Mutating an antibody Fv against ClpS

Target, the bacterial ATP-dependent Clp protease adapter protein ClpS: MSKDSAKHSAIFHSIAGHAGDDDWDQSHGDEDYDDGLAVEEDKPKLKPPRQYKVMVMNDDYTPMEFVVQVLMTFFAMDNAKATRVMMSVHTKGRGICGTFSHEIAETKVDQVNEFSRINQHPLMCTMEEA

Starting Fv: VH: QVQLVQSGAEVKKPGASVKVSCKASGYTFTIHLIHWVRQAPGQGLEWMGYITPLPGNTKYAQNFQDRVTMTRDTSISTAYMELSRLRSDDTAVYYCARFEFRPNGLFFDYWGQGTTVTVSS VL: DIVMSQSPSSLSASVGDRVTITCKSSQSIYDSDIDENIVAWYQQKPGKSPKLLIYWGSTLQSGVPDRFSGSGSGTDFTLTISSLQPEDFATYYCQQAFSSYTFGQGTKLEIK

Predicted starting complex, target first:
Amino acid sequence: MSKDSAKHSAIFHSIAGHAGDDDWDQSHGDEDYDDGLAVEEDKPKLKPPRQYKVMVMNDDYTPMEFVVQVLMTFFAMDNAKATRVMMSVHTKGRGICGTFSHEIAETKVDQVNEFSRINQHPLMCTMEEA
Amino acid sequence: QVQLVQSGAEVKKPGASVKVSCKASGYTFTIHLIHWVRQAPGQGLEWMGYITPLPGNTKYAQNFQDRVTMTRDTSISTAYMELSRLRSDDTAVYYCARFEFRPNGLFFDYWGQGTTVTVSS
Amino acid sequence: DIVMSQSPSSLSASVGDRVTITCKSSQSIYDSDIDENIVAWYQQKPGKSPKLLIYWGSTLQSGVPDRFSGSGSGTDFTLTISSLQPEDFATYYCQQAFSSYTFGQGTKLEIK
């Protein structure tokens, strides 16, 4: 495995989200409405997009400095914040890395888990609805 | 046994640049951040910024944002701080310091001996 | 940035005195997830680099005499030297590491 840590930050891939489509194309229209149960759609959604917390989980093997590196690299934390979140992982079993839309949260989780595997650490990143 | 050894004193003219080195020993250089702190004569401590030894990310204090560059060479366990467009009020002792992030940390447990930079016309 | 305001700027005291130095942050530096105040105290003697005395508000660094103590919460922090010794002549700095890394302006302790 390469030890070239300087390349970690260049691997990020952002995936455009597509889950937020409100389908308001419901023409009720004046046309063929007699089977309209399926055509009479709900009004457009009025809620903001759902948000997800991304977290890293405690384990007995991942070095504390690696957790801090992950937080600074993938979540734009400065060193002070990253260290406190790492301490929260140690004391509470998990640390909140940020809150994101579903697609961005999934991307962050995938990036952190892949980075951990490449560096041979069992650190697990997960997400849950905020 | 942890040591941070800094380069020697410098005398510079206004408008010049200075590059201070900080060689670490007694620990794994890539694990701990290196911070830079300066102290003008008779004045307090002023935080300048940090560099992560891997992957080399930096954060600078706002007052230095456009004049400071921090780098490192992991092959020789050495961090560098370069301050450009020097002014007379940049005359100070410049320290490197190791950041501790173990459970008993978050602060600077080891400091270099300091490098005096004098800026005079 | 979080401002650390230290007082007094200087003081004179005799060997054996109890000395109190205070530091106030411009916003809370308490982290509820780890239940700690993210403040440290340093001692600096003339011509020397700073030495960490106390971290997380009240925890003594290894090798620091127990006459030094730290206390406080939220925005108000205190360093106490319970019985001043001749070697305690120095300048003392508080520092926050909650966001960025800012120092108080220092308190010069002169022994009279």

The site is a mostly helical surface of ClpS that mixes nonpolar residues (Ala80, Met87) with polar (Asn79, Thr83) and charged ones (Asp78, Arg84, Lys92). Binder residues are marked HC for heavy chain or LC for light chain, and numbering runs sequentially along each chain shown. All structures and binding changes here are computed predictions, not measurements. Each trial starts from the parent sequence, the best design so far.

1. Q: Would HC p.Tyr50Leu be preferred over the parent sequence for engaging ClpS? A: No, the parent is predicted to bind better. HC Tyr50, in CDR-H2, rests against ClpS Asn79, while the leucine variant cannot be placed reliably. A flat ring may suit the asparagine's planar amide better than a branched aliphatic group does.

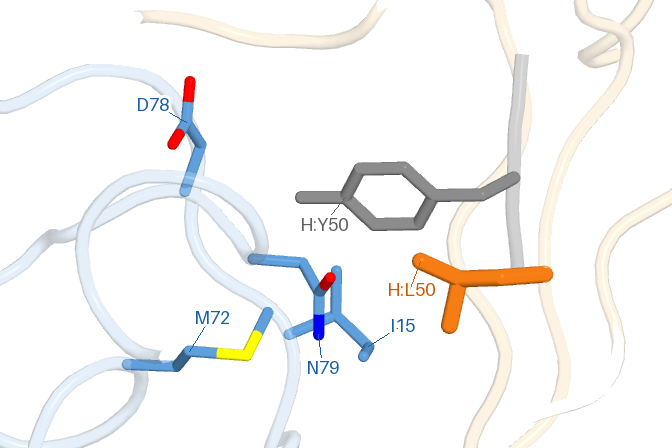
HC p.Tyr50Leu near ClpS Asp78 and Asn79, with the old side chain gray, the new one orange and target residues blue. The close-ups each come from a single predicted structure, whose polar contacts are dashed; the text counts only contacts that most of the models share.

2. Q: Could HC p.Pro55Leu/LC p.Tyr101Gln cost the binder some of its grip? A: Yes, the predicted grip loosens. HC Pro55 only grazes ClpS Gln69, whereas LC Tyr101 lies against Ala80 and hydrogen-bonds to its backbone and to Asn79. The variant has no dependable pose. Losing the tyrosine seems the likelier cause, but neither mutation is tested alone.

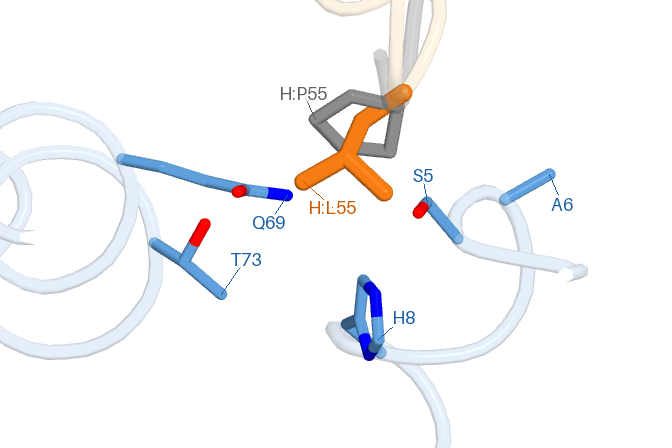
HC p.Pro55Leu, laid onto the earlier pose, near ClpS Gln69 and Thr73.

3. Q: In the model, does HC p.Leu54Phe tighten or loosen the complex? A: Neither; modelled binding is about the same, and the parent stays. In CDR-H2, leucine makes no lasting contact, while phenylalanine reaches ClpS Gln69. HC Phe101 meanwhile leaves ClpS Thr83, perhaps cancelling the gain.

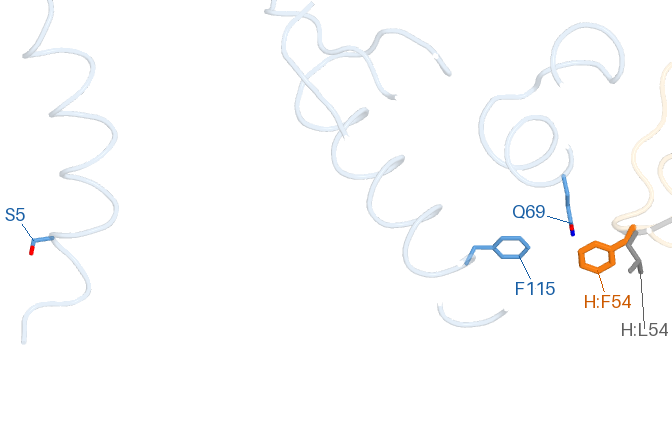
HC p.Leu54Phe near ClpS Gln69 and Phe115.

4. Q: Would HC p.Pro103Arg be preferred over the parent sequence? A: No, the parent is expected to bind better. This CDR-H3 proline has no stable target contact and the variant's placement is uncertain, so contacts do not explain the result. Proline's rigidity may help shape the loop.

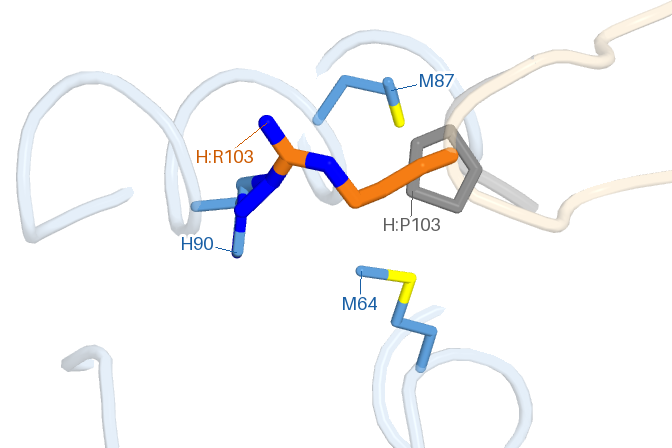
HC p.Pro103Arg near ClpS Met64, Met87 and His90.

5. Q: Could HC p.Tyr50His cost the binder some grip? A: No, the predicted grip stays much as before, and the parent is kept. Histidine sits against ClpS Asn79 as tyrosine does, suggesting that either flat ring serves. LC Ser100 gains a backbone hydrogen bond to ClpS Asp78, while HC Phe99 leaves Thr83 and LC Tyr101 loses its bond to the Ala80 backbone.

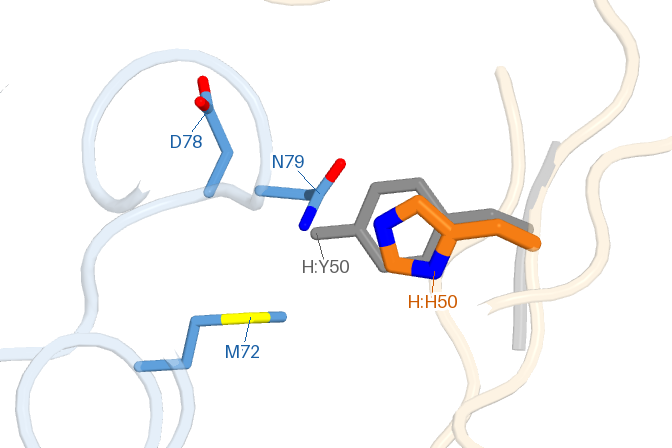
HC p.Tyr50His near ClpS Met72, Asp78 and Asn79.

6. Q: In the model, does LC p.Ile38Asp tighten or loosen the complex? A: It loosens the modelled complex. LC Ile38, in CDR-L1, presses on ClpS Arg84, and no reliable pose emerges with aspartate. That arginine already pairs with LC Asp31, so another acid may sacrifice nonpolar contact while crowding negative charges together.

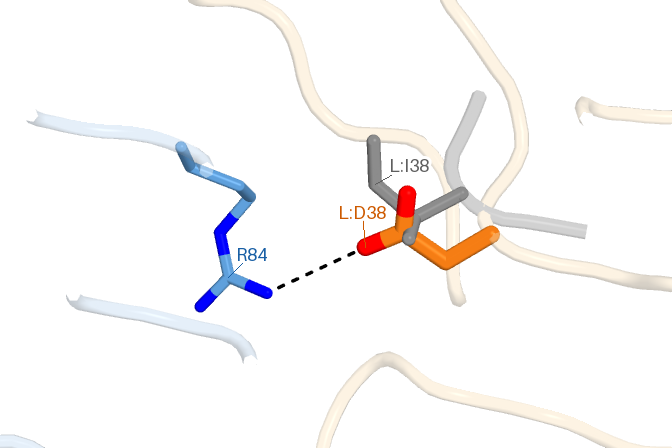
LC p.Ile38Asp near ClpS Arg84.

7. Q: Would LC p.Phe98Leu be favored over the parent sequence? A: No, computed binding is better for the parent. LC Phe98, in CDR-L3, lies against ClpS Arg84 and hydrogen-bonds to it through the backbone. The variant's position is unresolved. Leucine retains the backbone atoms, so the aromatic ring probably matters.

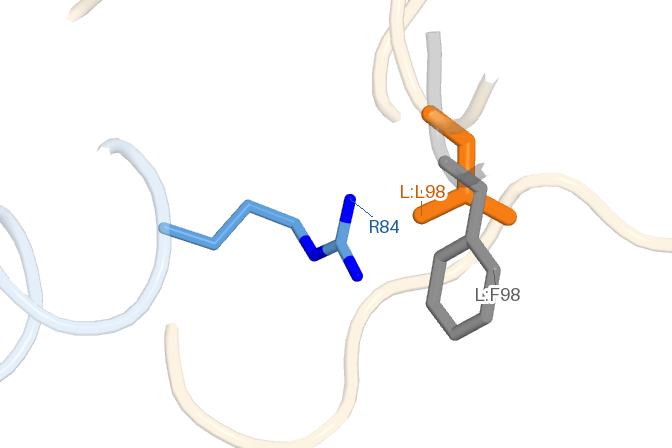
LC p.Phe98Leu near ClpS Arg84.

8. Q: Could HC p.Leu106Met cost the binder some of its hold? A: No, the predicted hold tightens, and this becomes the parent sequence. The CDR-H3 leucine contacts ClpS Thr83 and Arg84, yet methionine finds no steady partner. The pose shifts, bringing HC Phe101 onto ClpS Met64 and HC Pro103 onto His90. The flexible, unbranched side chain may help indirectly by letting the loop resettle.

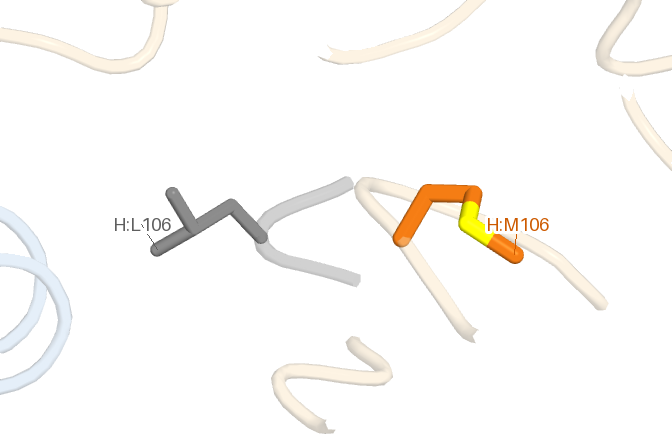
HC p.Leu106Met, with the old binder laid onto the new pose and no target residue close enough to draw.

9. Q: In the model, does LC p.Phe98Arg tighten or loosen the complex? A: It loosens the modelled complex greatly. Phenylalanine supplies packing and a backbone hydrogen bond to ClpS Arg84, whereas the variant has no trustworthy pose. Like leucine, arginine removes the ring, and repulsion between positive charges may explain the larger penalty.

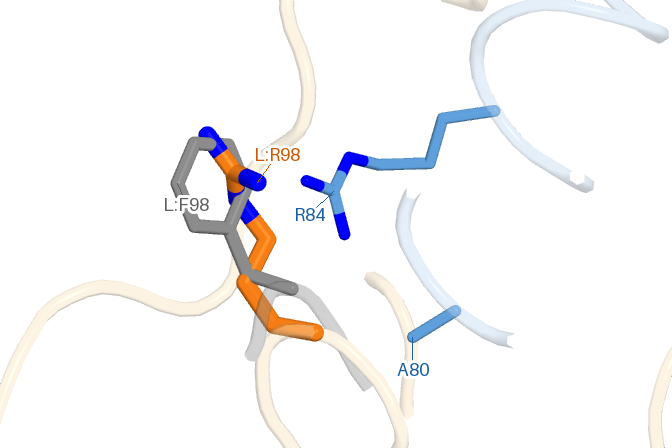
LC p.Phe98Arg near ClpS Ala80 and Arg84.

10. Q: Would HC p.Pro103Leu be preferred over the parent sequence? A: No, the parent is predicted to bind better. Proline now nestles against ClpS Met64, Met87 and His90, and leucine keeps only His90. HC Phe101 also trades ClpS Met64 and Met86 for Val68. The compact proline seems to hold the loop against this methionine-rich patch.

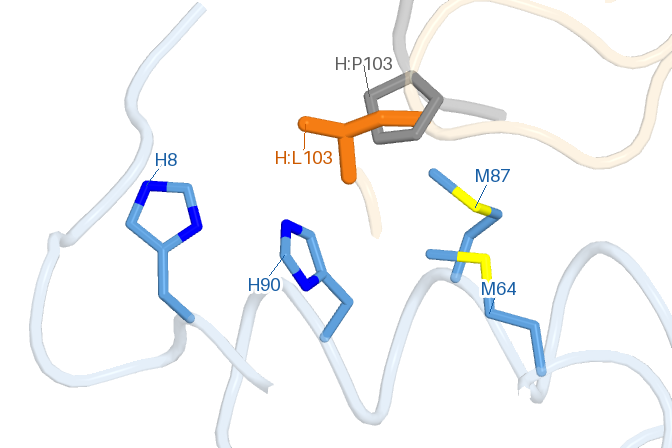
HC p.Pro103Leu near ClpS Met64, Met87 and His90, with the old binder laid onto the new pose.

11. Q: Could HC p.Arg102Thr cost the binder some grip? A: Yes, the computed grip loosens. This CDR-H3 arginine lies along ClpS Met64 and forms a salt bridge with Glu65; threonine merely brushes Met64 and Met87. The pose shifts, and HC Ile31 also loses ClpS Glu65. Threonine probably lacks the reach and charge to replace those contacts.

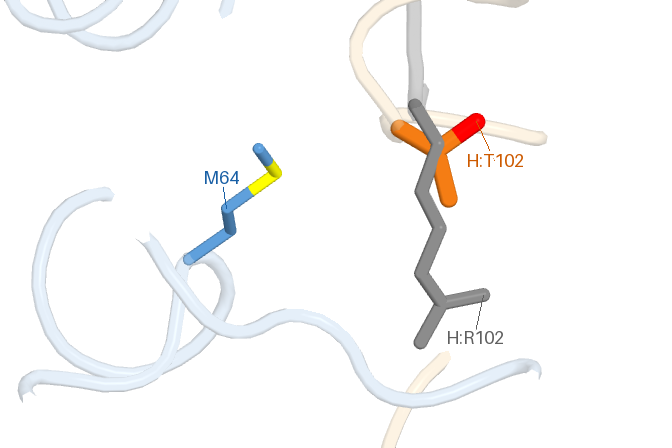
HC p.Arg102Thr near ClpS Met64, with the old binder laid onto the new pose.

12. Q: In the model, does HC p.Phe101Gly/LC p.Ala97Leu tighten or loosen the complex? A: It tightens the modelled complex greatly, and both mutations enter the parent sequence. HC Phe101, in CDR-H3, rests on ClpS Met64, Glu65 and Met86, while glycine only skims Thr83, Met86 and Met87. At LC position 97, in CDR-L3, alanine and leucine alike scarcely reach ClpS Ala80 and Arg84. LC Tyr101 loses its hydrogen bond to ClpS Asn79. These contacts do not explain the gain. Glycine may free the loop, or leucine may improve internal packing, but neither can be credited alone.

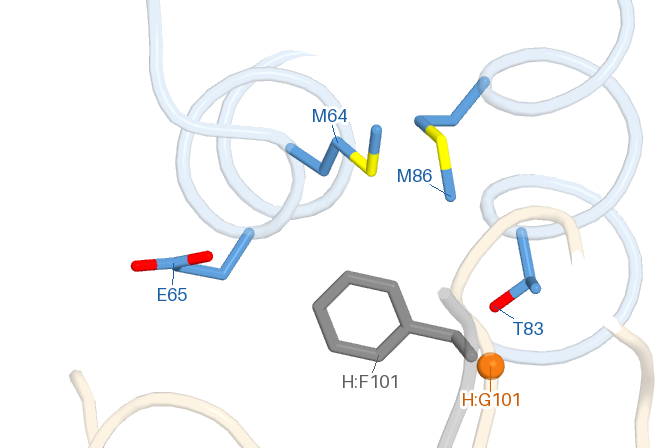
HC p.Phe101Gly near ClpS Met64, Glu65, Thr83 and Met86.

13. Q: Would HC p.Phe99Arg be favored over the parent sequence? A: No, the parent is predicted to bind far better. Arginine keeps this CDR-H3 position's contact with ClpS Thr83, adding a salt bridge to Glu65 and hydrogen bonds to Asn79 and Thr83. The pose shifts and, despite other gains, HC Met106 loses ClpS Ala80 and LC Ile34 loses Arg84. Burying a charge may cost more than the new bonds repay.

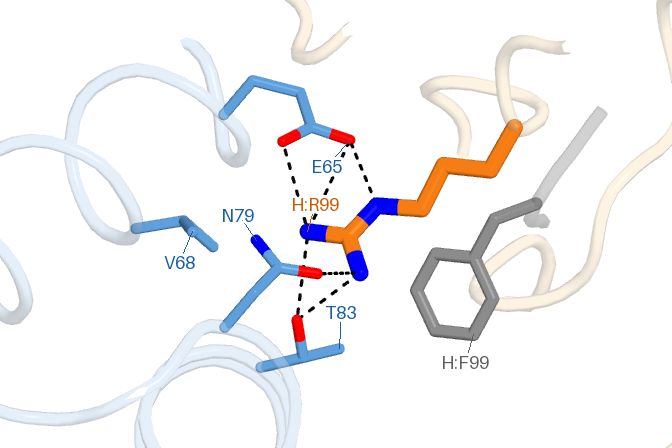
HC p.Phe99Arg near ClpS Glu65, Asn79 and Thr83.

14. Q: Could HC p.Arg102Trp cost the binder some of its hold? A: No, the predicted hold is about the same, and the parent stays. Arginine now only grazes ClpS Met64 and Met87, whereas tryptophan covers both, plus Met86 and His90. As the pose shifts, HC Pro103 loses ClpS His90 and HC Met106 loses Met87, so the large ring may simply take over its neighbors' work.

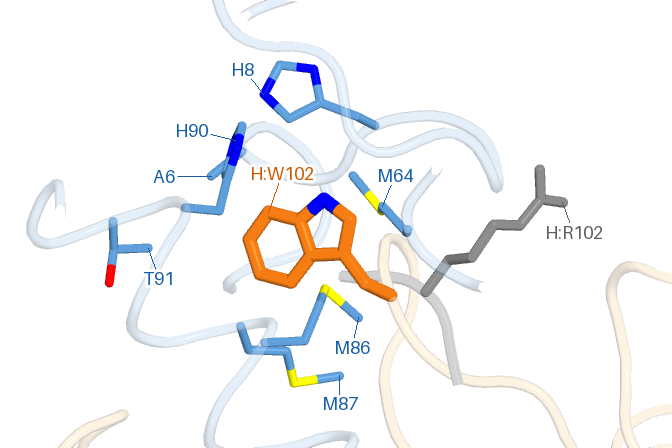
HC p.Arg102Trp near ClpS Met64, Met86, Met87 and His90, with the old binder laid onto the new pose.

15. Q: In the model, does LC p.Ile34Met tighten or loosen the complex? A: It loosens the modelled complex. This CDR-L1 isoleucine contacts ClpS Arg84, Met87 and Ser88, and methionine gives up Ser88. In the shifted pose, LC Trp56 leaves ClpS Met87, although LC Tyr101 regains its bond to Asn79. The stiffer, branched isoleucine may seat the light chain better.

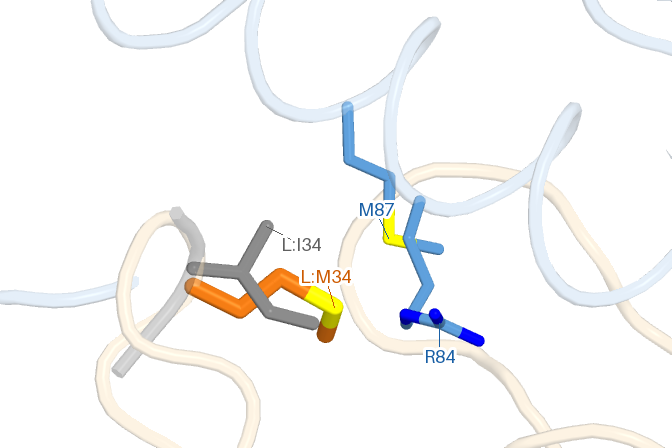
LC p.Ile34Met near ClpS Arg84 and Met87, with the old binder laid onto the new pose.

The best design overall carries HC p.Phe101Gly/HC p.Leu106Met/LC p.Ala97Leu. It is predicted to bind far better than the starting Fv, with moderate confidence in the modelled interface.

Final sequence: VH: QVQLVQSGAEVKKPGASVKVSCKASGYTFTIHLIHWVRQAPGQGLEWMGYITPLPGNTKYAQNFQDRVTMTRDTSISTAYMELSRLRSDDTAVYYCARFEGRPNGMFFDYWGQGTTVTVSS VL: DIVMSQSPSSLSASVGDRVTITCKSSQSIYDSDIDENIVAWYQQKPGKSPKLLIYWGSTLQSGVPDRFSGSGSGTDFTLTISSLQPEDFATYYCQQLFSSYTFGQGTKLEIK

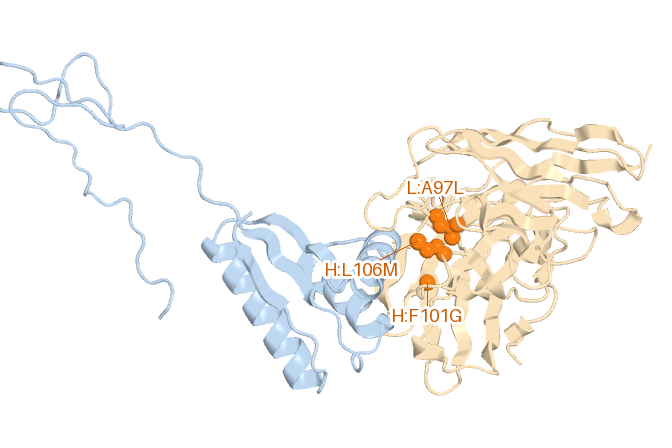
The final complex, with ClpS pale blue, the binder pale orange and side chains that differ from the start as orange spheres.

What does ClpS want from a binder? The predictions favor surrounding its Arg84 with an acid, LC Asp31, and nonpolar side chains: aromatic LC Phe98, branched LC Ile34 and Ile38, and flexible HC Met106, which in the final design also spans ClpS Ala80, Thr83 and Met87. They favor flat rings nearby, with tyrosine or histidine at HC position 50 against ClpS Asn79, LC Tyr101 against Ala80 and HC Phe99 against Thr83. LC Trp56 on ClpS Met87 and the salt bridge from HC Lys59 to Asp78 persist, though neither is tested.

Facing ClpS Met64 and His90, the predictions favor HC Pro103 and a large residue, arginine or tryptophan, at HC position 102. They also support HC Gly101 together with LC Leu97. They disfavor trading the packing residues around ClpS Thr83 and Arg84 for charged ones, even when new polar bonds appear, and give no clear reward for bulk that gains one contact at the expense of another.